# Reading an antibody interface on CD209 antigen-like protein E

The starting antibody covers a lysine-bearing loop and the strands on either side of it on CD209 antigen-like protein E, from Percomorphaceae fish. The binder is an Fv, made of heavy chain (HC) and light chain (LC) variable domains. Every structure and binding outcome here is a computer prediction rather than a measurement.

Target: MSCYFKSTERKIWPESKADCQSRGANLVIINNKEEQEFIELNMRGESWIGLTASYKSKTGEHEWEWMDGSPLTEAFWAPGQQDPVHGFSAVCCEIKGKWTRSQSSISKTWICEKLFLTDDIRKIKISE

Starting design: VH: EVQLLESGGGLVQPGGSLRLSCAASGFKDPKPFTMWVRQAPGKGLEWVSSITKGKNRTFYADTVKGRFTISRDNSKNTLYLQMNSLRAEDTAVYYCARWSDEDDDDNMYWGQGTLVTVSS VL: QSALTQPASVSGSPGQSITISCTGTSSDLGEDSYASWYQQHPGKAPKLMIYDNNNRLSGVSNRFSGSKSGNTASLTISGLQAEDEADYYCSSVGSDNKEVFGTGTKVTVL

Predicted starting complex, target first:
Amino acid sequence: MSCYFKSTERKIWPESKADCQSRGANLVIINNKEEQEFIELNMRGESWIGLTASYKSKTGEHEWEWMDGSPLTEAFWAPGQQDPVHGFSAVCCEIKGKWTRSQSSISKTWICEKLFLTDDIRKIKISE
Amino acid sequence: EVQLLESGGGLVQPGGSLRLSCAASGFKDPKPFTMWVRQAPGKGLEWVSSITKGKNRTFYADTVKGRFTISRDNSKNTLYLQMNSLRAEDTAVYYCARWSDEDDDDNMYWGQGTLVTVSS
Amino acid sequence: QSALTQPASVSGSPGQSITISCTGTSSDLGEDSYASWYQQHPGKAPKLMIYDNNNRLSGVSNRFSGSKSGNTASLTISGLQAEDEADYYCSSVGSDNKEVFGTGTKVTVL
Repeated sequence: MSCYFKSTERKIWPESKADCQSRGANLVIINNKEEQEFIELNMRGESWIGLTASYKSKTGEHEWEWMDGSPLTEAFWAPGQQDPVHGFSAVCCEIKGKWTRSQSSISKTWICEKLFLTDDIRKIKISE
Repeated sequence: EVQLLESGGGLVQPGGSLRLSCAASGFKDPKPFTMWVRQAPGKGLEWVSSITKGKNRTFYADTVKGRFTISRDNSKNTLYLQMNSLRAEDTAVYYCARWSDEDDDDNMYWGQGTLVTVSS
Repeated sequence: QSALTQPASVSGSPGQSITISCTGTSSDLGEDSYASWYQQHPGKAPKLMIYDNNNRLSGVSNRFSGSKSGNTASLTISGLQAEDEADYYCSSVGSDNKEVFGTGTKVTVL
């Protein structure tokens, strides 16, 4: 069960991450088509999500990784955007919701997600 | 028992060439992430070059780019460093290093080093 | 290119804690960089102790700990022992996959 918040301000990726964490949340993790479709319909605009390139010391390569350390599974990349590229270590949703790699130093709106793990989860949460 | 053994060092004149080898034994992974690190006598460590696991992407320190080439022969489990246009500042002990196999404990293995002396 | 900056030497008495600093530019040790720490005894090959800022390798004592904040990586050795007397090097790998070593620190146990 998740609640979502989209900022009205713009911040660079690290500051956007910090803002989500200050709210007890994280930059959004998109693991399935239903979640992606919800964001496309309800949270329009180019916004930071919780996906970054992480250096893997044992391979010498950068790989995409979610804020919770989980690997990338189902993905919704814009055409040609799926490989990590030097200098483009962060990921945003583009205006129509597909994922685009970008420089973490560019200011964008951002999307936070807060996960609730309770026995009484009867609704999918949507928040401002 | 895993081992790395560097060879190919020696005395060479400025402008000359050498090829260093790093023979790996006891490892399962044929395409490991591997690097060359050198140390001039009485000096600190300097990264020279790396080759990535699986994808074989290569990277070089600015001080050697264009003169040195890292490569590997997976059939021989051997890493190479071709060193051309050698200069006095390339004088150093050259180490190869690689990570343990993926299913083993986290470790990095180093050879004993091979000395390269560039002198007229 | 440029080496990371470390103090030339650090000393301590047995049982004390010491900290070795390692500083660089934002491109060398910033948010997109990953720090490692190496120990080298005289006449020996280096030994990797810490990678990815704070991960200890197998067989490395929990007396060794690493951290990174801002453009500074730190290695702390607690419970200093005679065998810890060695040279210590930090290194970083940035988004360009280039590795840069520090200038090295000689640790002396008094």

Numbering runs sequentially along each chain, without a standard antibody scheme. Binder residues carry HC or LC, and all others belong to the target. Each mutant is compared with the parent sequence, the best design up to that point.

## 1. LC Asp32 to Phe

LC Asp32, in CDR-L1, has no stable contact with the target. Replacing it is expected to enhance affinity, and the mutant becomes the parent sequence.

The new ring lies against Trp13, Thr52, Ser89 and Ser104, probably burying surface that a small, charged side chain leaves uncovered. Nearby, LC Glu31 gains contact with Trp13 and a salt bridge to Lys17, while LC Tyr34 gains a hydrogen bond to Ser54.

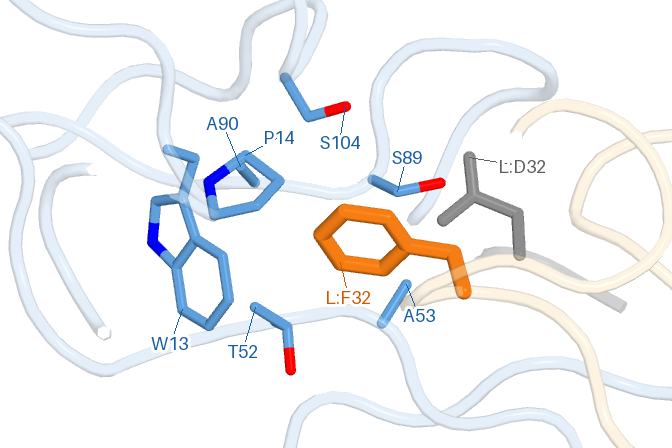
LC Asp32 to Phe near Trp13, Thr52, Ser89 and Ser104, with the old side chain gray, the new one orange and target residues blue. Here and below, any dashes link polar atoms that lie close in one sampled model; a bond that most other predictions lack is treated as absent in the text.

## 2. HC Lys31 to Asn, HC Met108 to Glu, LC Phe32 to Tyr

Neither HC Lys31 in CDR-H1 nor HC Met108 in CDR-H3 steadily touches the target, whereas LC Phe32 covers the Trp13 patch. The combination is expected to reduce affinity and is dropped.

Both HC replacements stay out of contact. LC Tyr32 meets Gly87 and Ser104 but leaves Trp13, Thr52 and Ser89. Its hydroxyl may fit the patch poorly, although indirect HC effects cannot be excluded.

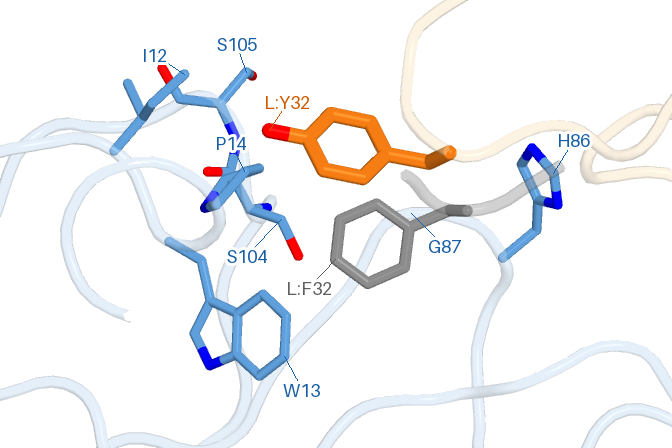
LC Phe32 to Tyr, with Trp13, Gly87 and Ser104.

## 3. LC Glu31 to Ala, LC Phe32 to Asp, LC Asn55 to Lys

LC Glu31 pairs with Lys17 and, like LC Phe32, rests on Trp13. LC Asn55 in CDR-L2 has no lasting contact. This mutant is expected to reduce affinity, so the parent sequence stays.

LC Ala31 and LC Lys55 make no stable contacts, and LC Asp32 offers only a hydrogen bond to Ser89. One polar bond seems a poor exchange for the lost packing and salt bridge.

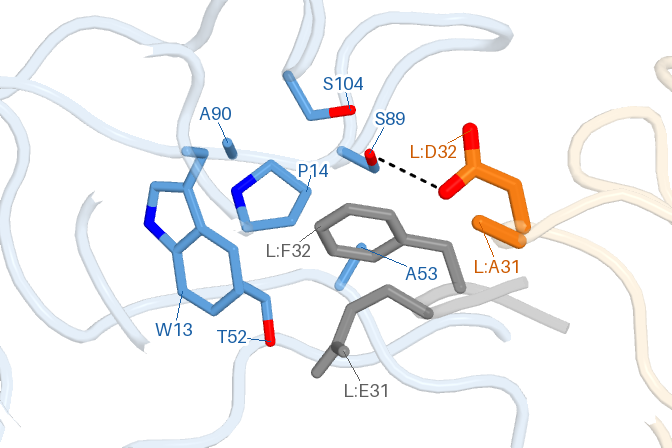
LC Phe32 to Asp and LC Glu31 to Ala, near Trp13, Thr52 and Ser89.

## 4. HC Thr52 to His, HC Trp99 to Glu, HC Asp106 to Trp

HC Thr52 in CDR-H2 touches Gly60 and hydrogen-bonds to Glu61. In CDR-H3, HC Trp99 lies against Ser57 and Lys58 and bonds to the Ser57 backbone, while HC Asp106 forms a salt bridge with Lys58. Changing all three is expected to reduce affinity greatly, and the mutant is discarded.

The model cannot place this binder reliably, so its contacts cannot be read. Disturbing three contacts around one target loop may simply be too much.

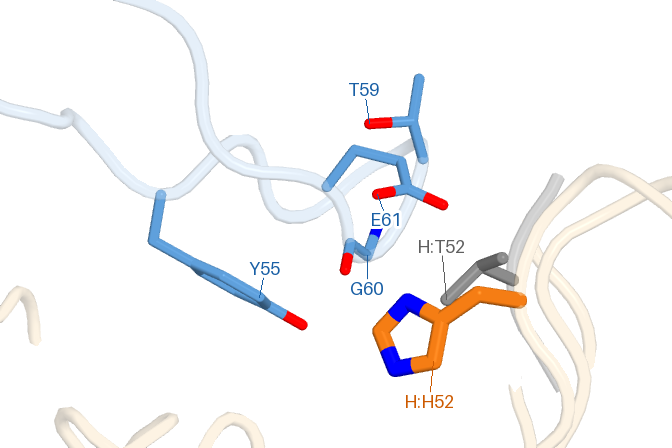
HC Thr52 to His near Thr59, Gly60 and Glu61, with the mutant laid onto the parent's pose.

## 5. LC Tyr34 to Ile, LC Ser95 to Glu

LC Tyr34 in CDR-L1 contacts Tyr55 and hydrogen-bonds to Ser54. LC Ser95 in CDR-L3 only grazes His62, His86, Gly87 and Ser89. The pair is expected to enhance affinity, and both mutations are carried forward.

LC Ile34 keeps the Tyr55 contact without the Ser54 bond. LC Glu95 packs against and hydrogen-bonds to Ser89, with a backbone hydrogen bond to His86. LC Asp52 also gains a bond to the Ser57 backbone. Glutamate's longer reach plausibly helps, but neither mutation is tested alone.

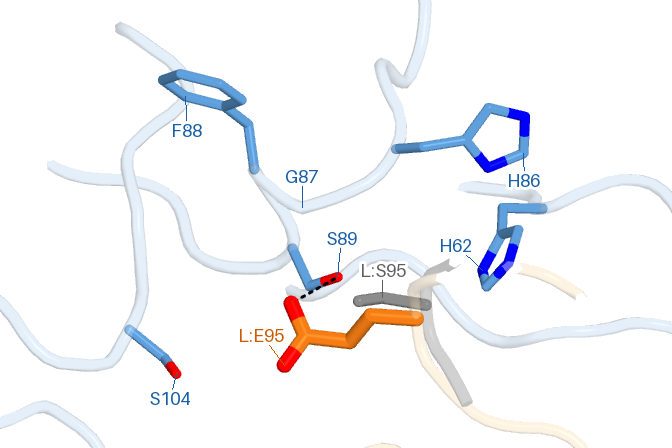
LC Ser95 to Glu, with His86, Gly87, Ser89 and Ser104.

## 6. LC Phe32 to Asn, LC Gly94 to Gln

LC Phe32 sits on Trp13, Thr52, Ser89 and Ser104, while LC Gly94 in CDR-L3 just brushes His62. A large reduction in affinity is expected, and neither mutation is kept.

LC Asn32 makes only a hydrogen bond to Ser104, LC Glu31 slips off Trp13, and LC Gln94 still scarcely reaches His62. Uncovering Trp13 is a likely cost, though replacing glycine could also strain its loop.

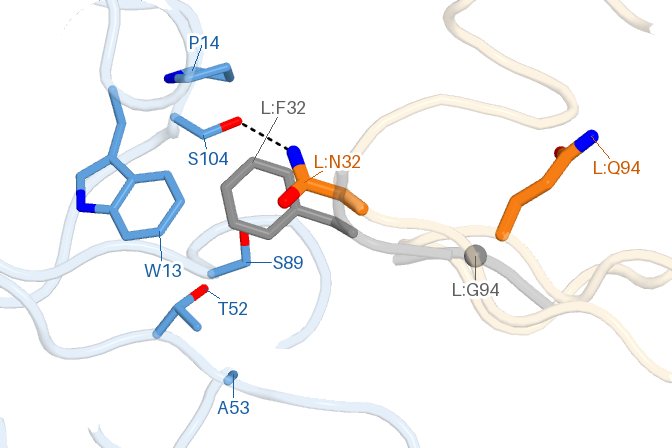
LC Phe32 to Asn and LC Gly94 to Gln, with Trp13, Thr52, Ser89 and Ser104.

## 7. HC Trp99 to Val

HC Trp99 packs against Ser57 and Lys58 and hydrogen-bonds to the Ser57 backbone. Valine is expected to reduce affinity sharply, leaving the parent sequence in place.

HC Val99 touches only Lys58, having neither the indole's breadth nor its hydrogen-bond donor. LC Glu31 and LC Phe32 also lose Trp13, suggesting that this tryptophan helps position the whole Fv.

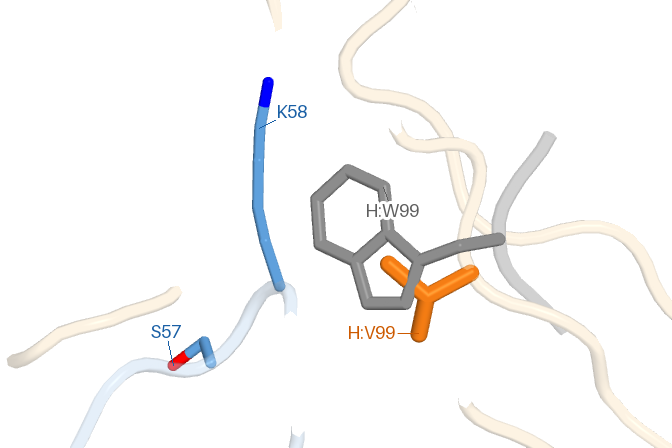
HC Trp99 to Val beside Ser57 and Lys58.

## 8. HC Asp106 to Pro

HC Asp106 lies against Lys58 and pairs with its charge. With proline, affinity is expected to stay about the same, and the parent sequence is retained.

HC Pro106 still touches Lys58 but cannot form a salt bridge. That bridge probably contributes little overall, as is common when water competes for both charges.

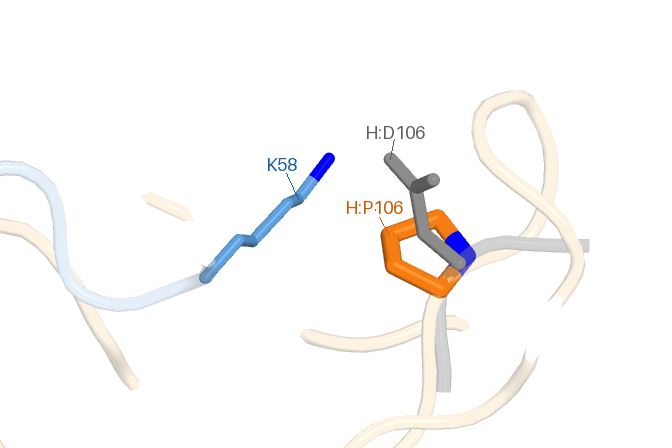
HC Asp106 to Pro beside Lys58.

## 9. HC Asp106 to Asn, LC Phe32 to Tyr, LC Asp52 to Glu

HC Asp106 pairs with Lys58, LC Phe32 covers the Trp13 patch, and LC Asp52 in CDR-L2 hydrogen-bonds to Ser57, including its backbone. Together the mutations are expected to reduce affinity and are set aside.

HC Asn106 hydrogen-bonds to Lys58. LC Glu52 touches Lys56 and Ser57 but keeps only the backbone bond. LC Tyr32 retains just Ser104, again leaving Trp13, which makes it a reasonable suspect without isolating it.

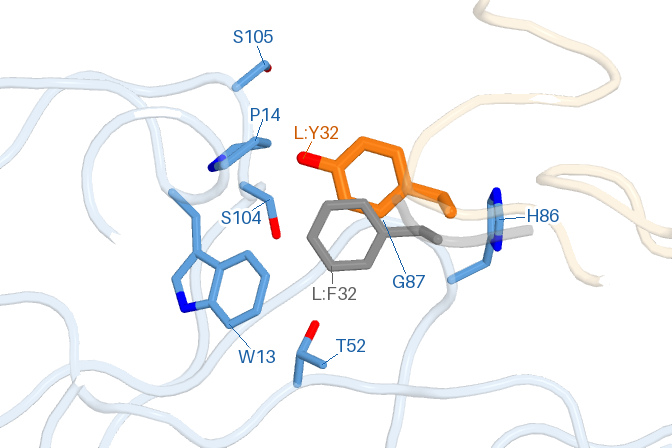
LC Phe32 to Tyr, with Trp13, Thr52 and Ser104.

## 10. HC Phe33 to Thr, LC Glu95 to Asn

HC Phe33 in CDR-H1 rests on Thr59 and Gly60, while LC Glu95 engages His86 and Ser89. This mutant is expected to reduce affinity substantially and goes no further.

HC Thr33 hydrogen-bonds to the backbone of Lys58 and Thr59. LC Asn95 keeps the bonds to His86 and Ser89 but no longer packs against Ser89. Both sites lose packing, which hydrogen bonds apparently cannot replace.

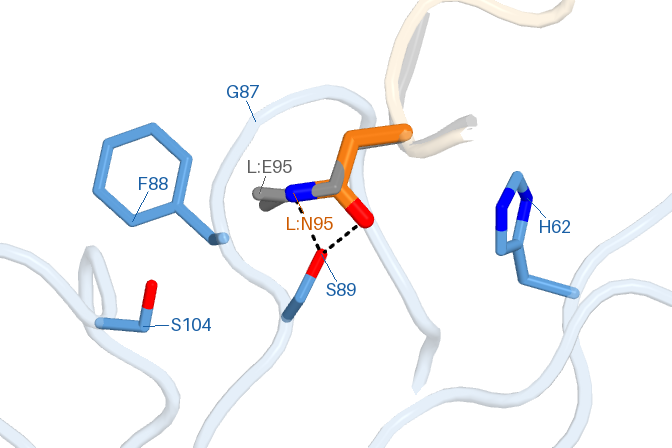
LC Glu95 to Asn near Gly87, Ser89 and Ser104.

## 11. HC Arg57 to Asn, HC Asn107 to Thr, LC Glu31 to Phe

HC Arg57 in CDR-H2 forms a salt bridge with Glu61, and HC Asn107 in CDR-H3 has no stable contact. LC Glu31 touches Trp13 and pairs with Lys17. These mutations are expected to enhance affinity, and all three enter the parent sequence.

HC Asn57 hydrogen-bonds to Glu61, HC Thr107 remains out of contact, and LC Phe31 lies against Trp13, Lys17 and Thr52. A second ring on this patch may outweigh two lost salt bridges, though credit belongs to the set.

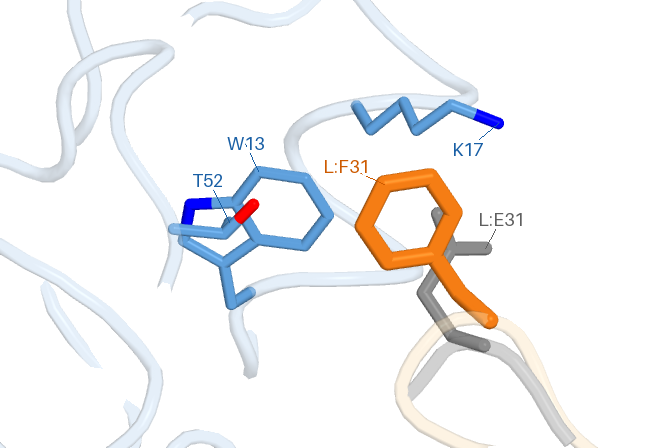
LC Glu31 to Phe, with Trp13, Lys17 and Thr52.

## 12. HC Thr52 to Ser

HC Thr52 touches Gly60 and Glu61 and hydrogen-bonds to the latter. Little change in affinity is expected, so threonine stays.

HC Ser52 keeps both interactions with Glu61 while losing Gly60. Threonine's extra methyl group therefore looks dispensable.

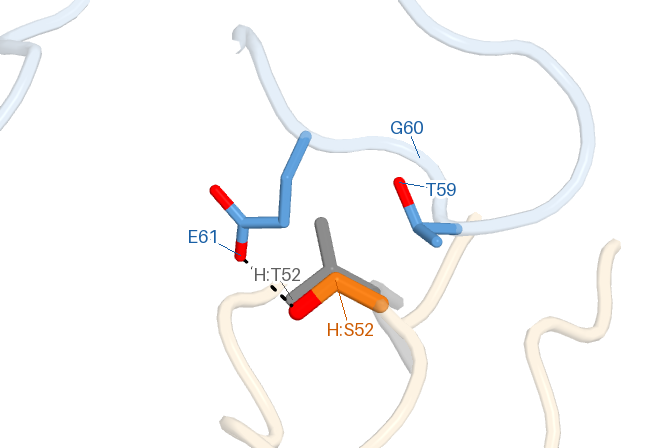
HC Thr52 to Ser near Thr59, Gly60 and Glu61.

## 13. LC Phe32 to Asp, LC Ile34 to Glu

LC Phe32 covers the Trp13 patch, and LC Ile34 rests on Tyr55. The two acids are expected to reduce affinity severely and are not adopted.

LC Asp32 moves to His86, Gly87 and Ser89, hydrogen-bonding to the last two, while LC Glu34 hardly reaches Ser54 or Tyr55. LC Phe31 loses Lys17. Charged groups probably suit these aromatic surfaces poorly, and the binder shifts.

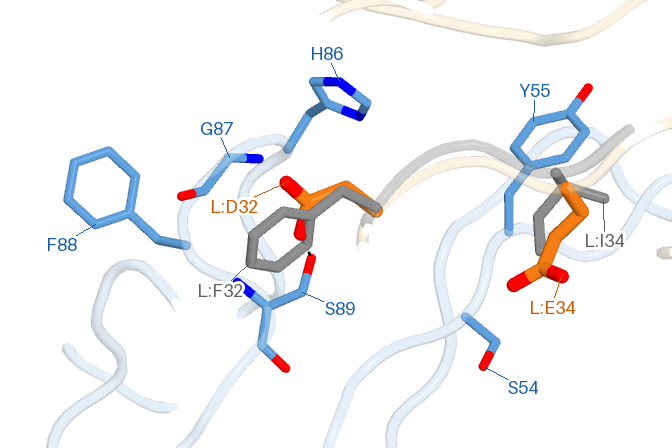
LC Phe32 to Asp and LC Ile34 to Glu near Tyr55, His86 and Ser89, with the parent laid onto the new pose.

## 14. HC Phe33 to Ala, LC Phe32 to Met, LC Ile34 to Trp

HC Phe33 contacts Thr59 and Gly60, LC Phe32 the Trp13 patch, and LC Ile34 Tyr55. Reduced affinity is expected, and the parent sequence stands.

HC Ala33 keeps only Thr59. LC Met32 preserves all of phenylalanine's partners, and LC Trp34 reaches Ser54, Tyr55 and His62. The contacts do not clearly explain the result, although losing the HC Phe33 ring would fit mutant 10.

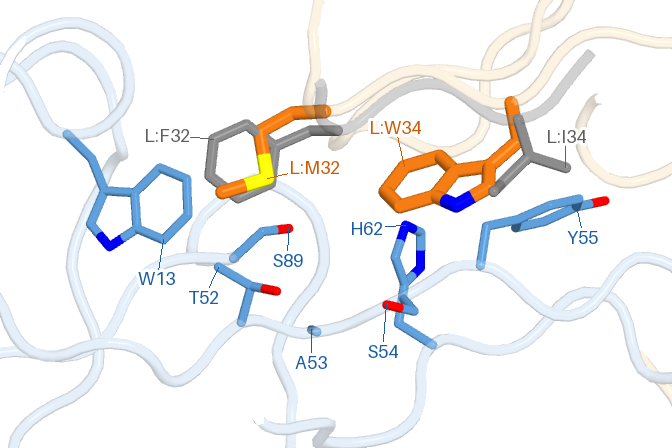
LC Phe32 to Met and LC Ile34 to Trp, with Trp13, Thr52, Tyr55 and His62.

## 15. LC Asn97 to Pro

LC Asn97 in CDR-L3 touches Tyr55 and hydrogen-bonds to the Gly60 backbone. Affinity is expected to be essentially unchanged, and asparagine is kept.

LC Pro97 lies against Tyr55, His62 and His86. LC Glu95 gains a backbone bond to His62 but loses bonds to Gly87 and Ser104. The gains and losses appear to cancel.

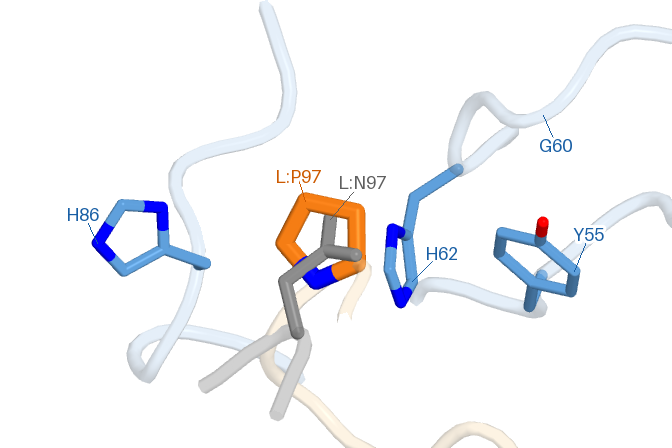
LC Asn97 to Pro, with Tyr55, Gly60, His62 and His86.

## The resulting design

Mutant 11 is the best overall, with a confidently modelled interface and much higher expected affinity than the start. It carries LC Glu31 to Phe, LC Asp32 to Phe, LC Tyr34 to Ile, LC Ser95 to Glu, HC Arg57 to Asn and HC Asn107 to Thr.

Final design: VH: EVQLLESGGGLVQPGGSLRLSCAASGFKDPKPFTMWVRQAPGKGLEWVSSITKGKNNTFYADTVKGRFTISRDNSKNTLYLQMNSLRAEDTAVYYCARWSDEDDDDTMYWGQGTLVTVSS VL: QSALTQPASVSGSPGQSITISCTGTSSDLGFFSIASWYQQHPGKAPKLMIYDNNNRLSGVSNRFSGSKSGNTASLTISGLQAEDEADYYCSSVGEDNKEVFGTGTKVTVL

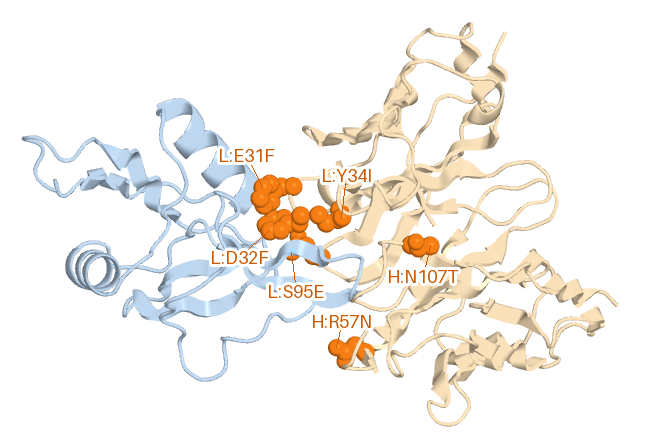
The whole final complex, with the target pale blue, the binder pale orange and side chains that differ from the start as orange spheres.

## What this target wants

The predictions favor aromatic cover on two surfaces. The patch around Trp13 and Thr52 suits phenylalanine at LC 32, probably helped by another at LC 31. The loop from Ser57 to Gly60 suits HC Trp99, with its ring and hydrogen-bond donor, and probably HC Phe33. Single mutations directly support LC Phe32 and HC Trp99, while the other preferences rest on combinations.

Around these, the favored design has a hydrophobic side chain at LC 34 against Tyr55, glutamate at LC 95 reaching Ser89, aspartate at LC 52 bonding to Ser57, and small polar residues at HC 52 and HC 57 for Glu61. HC 106 and LC 97 each tolerate proline, and no individual salt bridge emerges as essential.

The predictions argue against shrinking HC Trp99 or HC Phe33, placing Asp, Asn or Tyr at LC 32, putting an acid at LC 34, and generally trading close packing for an extra hydrogen bond.